The target was a UBP-type domain-containing protein with this sequence: MTGSGCTHLDQTRDVAPSGDGCVECLEAGGRWVHLRVCMTCGHVGCCDSSPGKHATAHFRAQDHPLVQSYEPGEDWWWCYLDEAVLKVAGKPTLTYR

The starting design was an 86-residue minibinder: QLNKDLKKGFKLFKKYLKSNGISLSKDEQAQNFWYFLKMIHIYSSNFDFSKLSKKEKDFFKKISKEDQEEFLKFFLKNPKLKEIFQ

The site on the target combined a largely hydrophobic strand surface (W78, V85 and L86, with loop residue W76 alongside) and a polar patch (H34, R36, D48, S49 and E74). The binder's first helix laid L2, N3, L6 and F10 along target W78 and V85 to K87. Its second helix, from K26 to Y35, reached both the hydrophobic surface and the polar patch.

All structures and binding changes described here were computed, and none was checked by experiment. Each variant was built on, and compared with, the best design so far, called the reference.

## Variant 1: Q31->H

Q31->H was predicted to be tolerated, with little change in binding. In the binder's second helix, Q31 had rested against target H34 and W76 and hydrogen-bonded to R36 and E74. Histidine, which can also donate and accept hydrogen bonds, kept all of these. Nearby, binder S25 gained a hydrogen bond to target D48, while binder E28 lost its salt bridge to target R36. The starting design remained the reference.

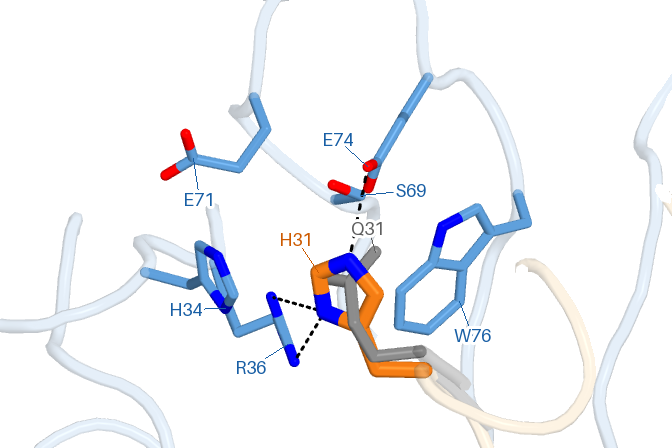
Q31->H beside target H34, R36, E74 and W76, with the old side chain in gray, the new one in orange and target residues in blue. Each close-up shows one of several predicted models, with close polar atoms joined by dashes; the discussion ignores those that don't recur across predictions.

## Variant 2: S25->V

With S25->V, predicted affinity fell sharply. S25 lay in the loop leading into the second helix, against target D48, and the valine variant could not be placed reliably on the target. A branched, nonpolar side chain may suit this acidic neighbor poorly. Serine also often caps the start of a helix, which valine does badly, so the cause could lie within the binder.

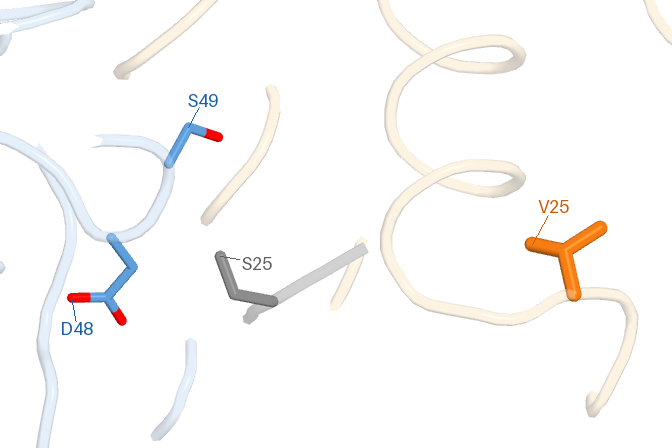
S25->V near target D48 and S49, with the variant laid onto the reference pose.

## Variant 3: K4->E

K4->E left predicted binding about the same. Although it belonged to the first helix, neither lysine nor glutamate made lasting contact with the target, which probably explains why a full charge reversal mattered so little. K4 was retained.

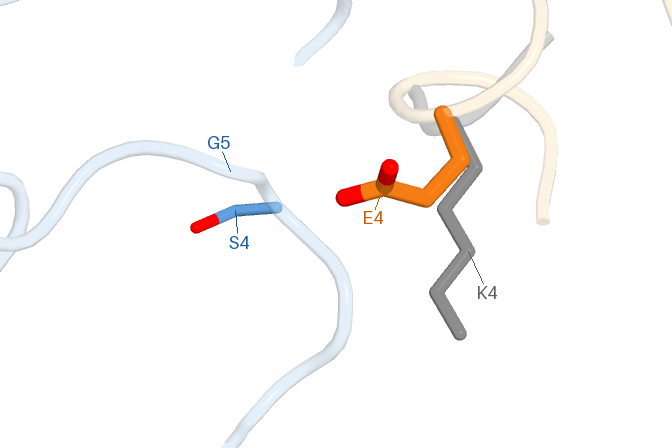
K4->E with target S4 and G5.

## Variant 4: W34->Y

The W34->Y variant was a better predicted binder. From the second helix, tryptophan had touched target W76, V85 and K87. The smaller tyrosine stayed against W76 but exchanged the other partners for E74. The binder's C-terminal end also joined the interface: its I84 met target W76, and the backbones of its I84 and Q86 hydrogen-bonded to target K87. Binder L6 lost contact with that lysine.

A smaller ring may have preserved the aromatic packing while making room for the binder's tail, so the benefit need not have come from tyrosine's own contacts. This variant became the reference.

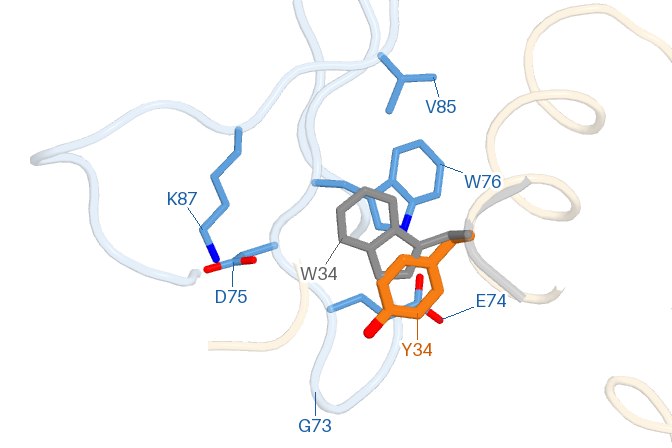
W34->Y among target E74, W76, V85 and K87.

## Variant 5: F10->R

F10->R was predicted to be damaging. The phenylalanine in the first helix had covered target W78 and V85. Arginine left both, lying instead against target E83 and hydrogen-bonding to its backbone. Contacts shifted in the polar patch too: binder S25 and E28 gained interactions with target D48, but E28 lost target R36 and C47, and binder Q31 lost its bond to target E74. The new polar contacts apparently did not repay the loss of hydrophobic burial, and F10 stayed.

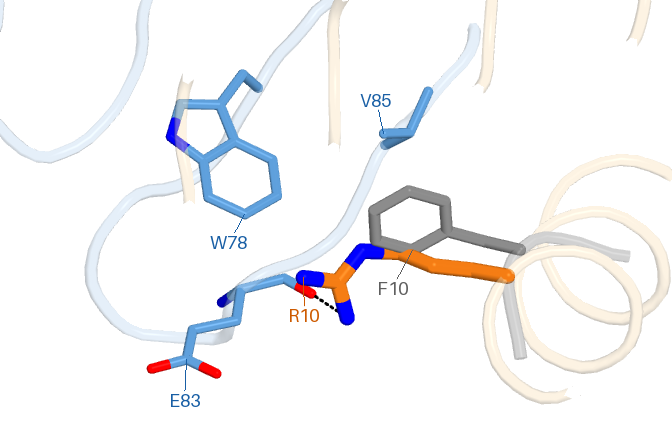
F10->R next to target W78, E83 and V85.

## Variant 6: D27->K

The design carrying D27->K was predicted to bind far worse. Near the start of the second helix, D27 had formed a salt bridge with target R36, hydrogen-bonded to the backbone of D48, and touched C47 and W78. No dependable complex emerged with lysine. A positive charge might have seemed suitable beside the acidic D48, but it would forfeit the salt bridge and repel R36, which was probably the more important partner.

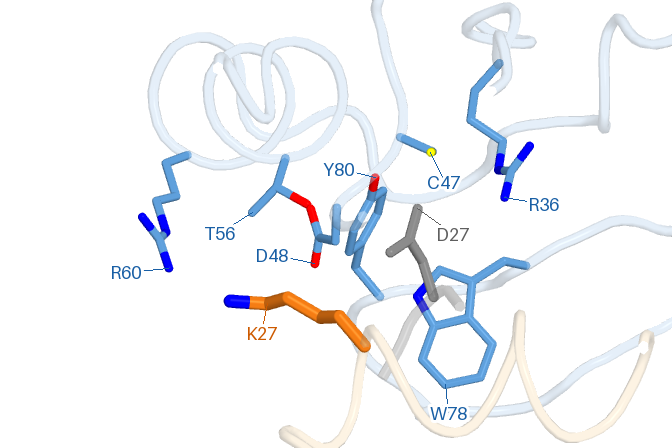
D27->K surrounded by target R36, C47, D48, W78 and Y80.

## Variant 7: L2->Q

Predicted affinity fell with L2->Q. At the start of the first helix, leucine had leaned on target K87, and glutamine still did. The losses appeared at the binder's other end, where I84 left target W76 and Q86 lost its backbone hydrogen bond to target K87. Leucine may suit the hydrocarbon stem of that lysine better and help steady the tail, though the link was indirect. L2 was kept.

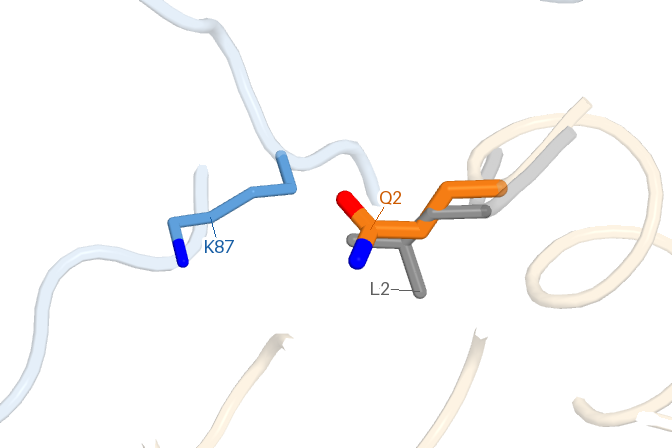
L2->Q against target K87.

## Variant 8: Y34->R

Y34->R made for a much poorer predicted binder. Tyrosine had lain against target E74 and W76. Arginine could in principle pair with the first and stack on the second, yet the binding mode became uncertain. Its flexible, charged side chain presumably could not replace an aromatic ring here.

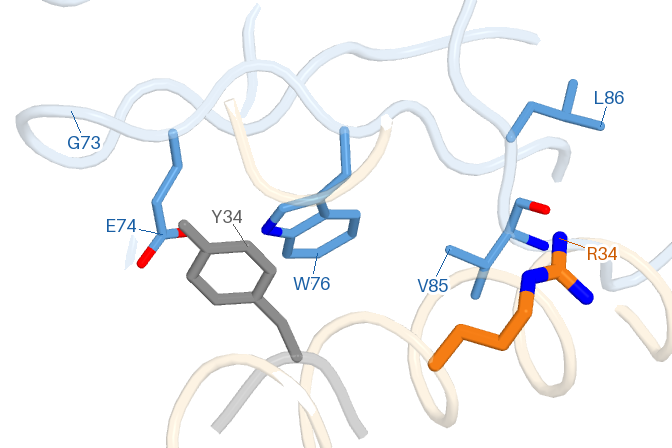
Y34->R near target E74, W76 and V85, with the variant laid onto the reference pose.

## Variant 9: Y34->E

Y34->E was predicted to be severely damaging. It too gave no trustworthy arrangement on the target. Glutamate would remove the ring from target W76 and bring a like charge toward E74. Since both charges fared badly while tryptophan and tyrosine each supported a modelled complex, the simplest inference was a need for a large, uncharged, probably aromatic residue. Y34 remained in the reference.

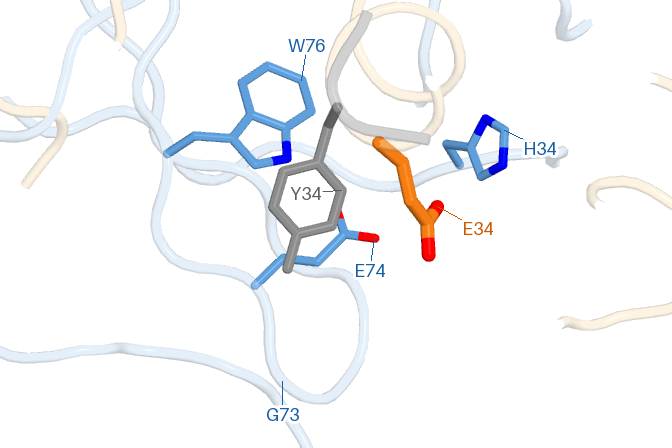
Y34->E near target H34, E74 and W76, with the variant laid onto the reference pose.

## Variant 10: D27->E

Predicted affinity rose with D27->E. Glutamate preserved aspartate's salt bridge to target R36, its hydrogen bond to the D48 backbone and its contact with C47, and it still sat near the negative charge of D48. Longer by a methylene group, it touched target Y80 in place of W78.

Its neighbors also adjusted. Binder S25 gained a hydrogen bond to target D48, binder E28 moved from target R36 and C47 to D48, and binder Q31 switched a hydrogen bond from target E74 to H34. The extra reach may have let the acid meet R36 with the helix better seated, although no single contact accounted for the gain. This variant became the reference, now carrying Y34 and E27.

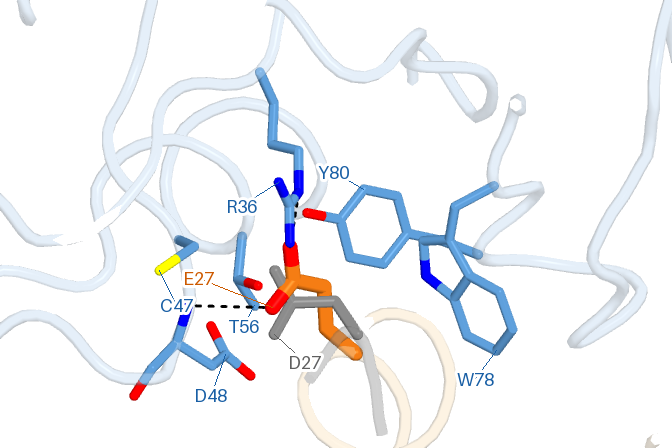
D27->E among target R36, C47, D48, W78 and Y80.

## Variant 11: E27->R

E27->R caused a large drop in predicted affinity. It removed the carboxylate that had paired with target R36 beside C47, D48 and Y80, and no convincing binding geometry was found. With both acids accommodated and both bases strongly disfavored, position 27 appeared to need a negative charge facing R36. E27 was retained.

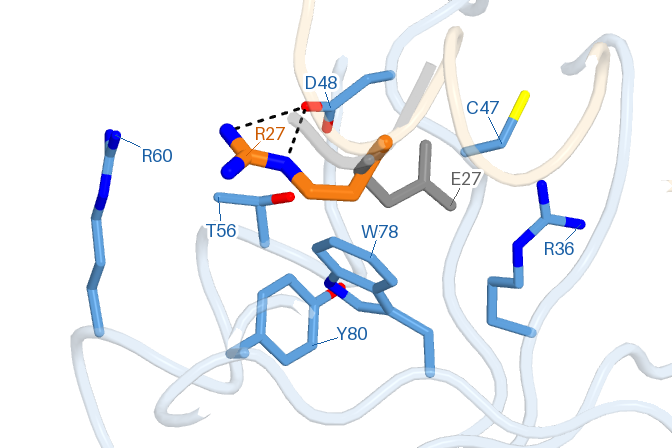
E27->R with target R36, C47, D48 and Y80.

## Variant 12: S45->E

S45->E was predicted to be neutral. The position lay far along the second helix, beyond the stretch that met the site, and neither serine nor glutamate engaged the target consistently. The added charge seemingly had nothing there to attract or repel, and the reference was unchanged.

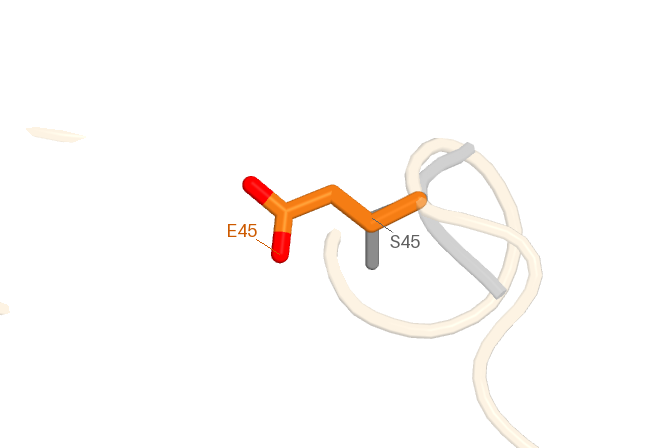
S45->E, with no target residue close enough to be drawn.

## Variant 13: Q1->S

Q1->S was predicted to be advantageous. Glutamine at the binder's N-terminus had made no persistent target contact, and serine only grazed target T2. A small residue may fit more easily there or favor the start of the first helix, but such a faint contact did not explain the improvement. The mutation joined Y34 and E27 in the new reference.

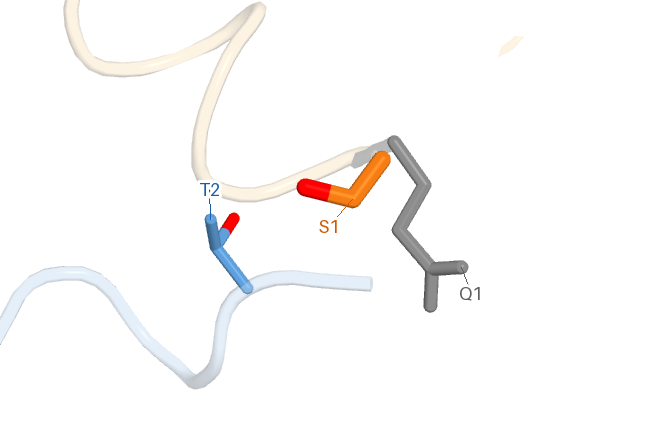
Q1->S near target T2.

## Variant 14: E28->Q

Predicted affinity hardly moved with E28->Q. In the reference, this second-helix glutamate touched target D48 and S49 and hydrogen-bonded to S49. Glutamine kept only the D48 contact. Shedding a negative charge near D48 may have offset the lost bond, or the position may have contributed little, as its salt bridge to target R36 was already gone. E28 stayed.

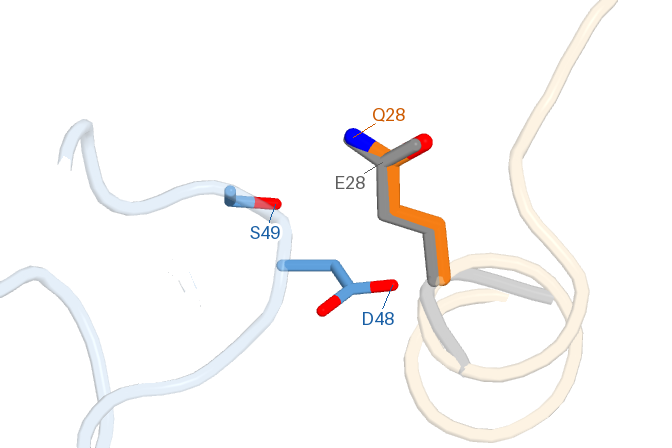
E28->Q beside target D48 and S49.

## Variant 15: L76->I

The L76->I variant was predicted to bind about as well as the reference. In the binder's fourth helix, neither of these similar hydrophobic residues held a contact with the target. Binder N3 stopped packing against target S4, and binder Y35 against target H34, without an evident cost. The mutation was not carried forward.

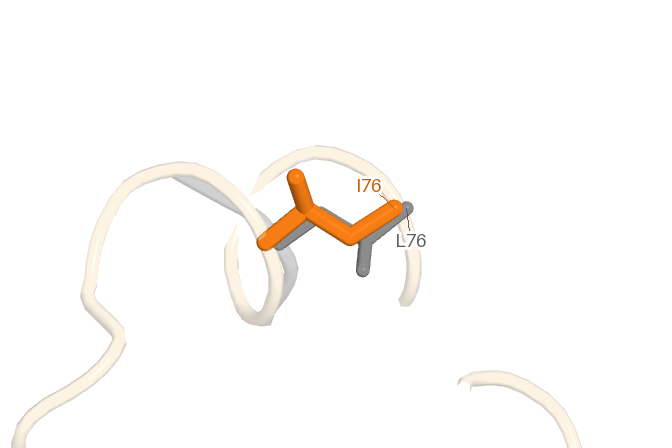
L76->I, with no target residue within drawing range.

## Variant 16: K4->F

K4->F was predicted to be tolerated but brought no clear gain. Like lysine and glutamate at this first-helix position, phenylalanine found no stable partner on the target. Added hydrophobic bulk presumably offered little without a surface to cover, so K4 remained.

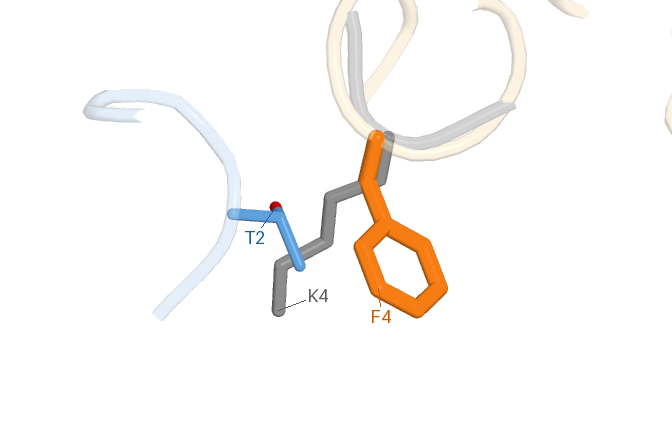
K4->F with target T2.

## What the predictions favored

The best design was variant 13, which combined Q1->S/D27->E/W34->Y: SLNKDLKKGFKLFKKYLKSNGISLSKEEQAQNFYYFLKMIHIYSSNFDFSKLSKKEKDFFKKISKEDQEEFLKFFLKNPKLKEIFQ

It was predicted to bind far better than the starting design, and its interface was modelled with confidence.

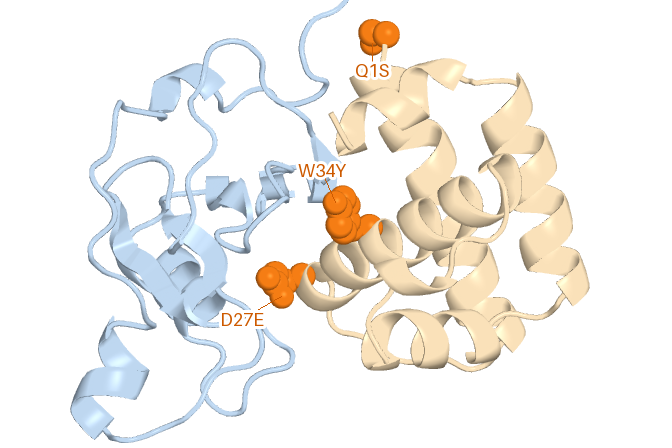
The whole final complex, with the target in pale blue, the binder in pale orange and the side chains that differ from the start as orange spheres.

The predictions favored an acid at binder position 27 to pair with target R36, glutamate more than aspartate, and an aromatic ring at position 34 against target W76, tyrosine more than tryptophan. They also favored hydrophobic side chains in the first helix, with F10 over target W78 and V85 and L2 against target K87. Small, polar serine was preferred at position 25 beside target D48 and, for unclear reasons, at position 1.

Binder position 31 accepted either glutamine or histidine as a hydrogen-bonding residue, and position 28 did not need its charge. Positions 4, 45 and 76, which lacked lasting target contacts, were indifferent to the substitutions tried. The salt bridge from binder K26 to target E83 and the packing of binder A30 and F33 on the hydrophobic surface persisted in the final model but were never tested by mutation.

The changes to avoid, according to the predictions, were above all a positive charge at binder position 27, either charge at 34 and valine at 25, followed by polar or charged replacements for L2 and F10.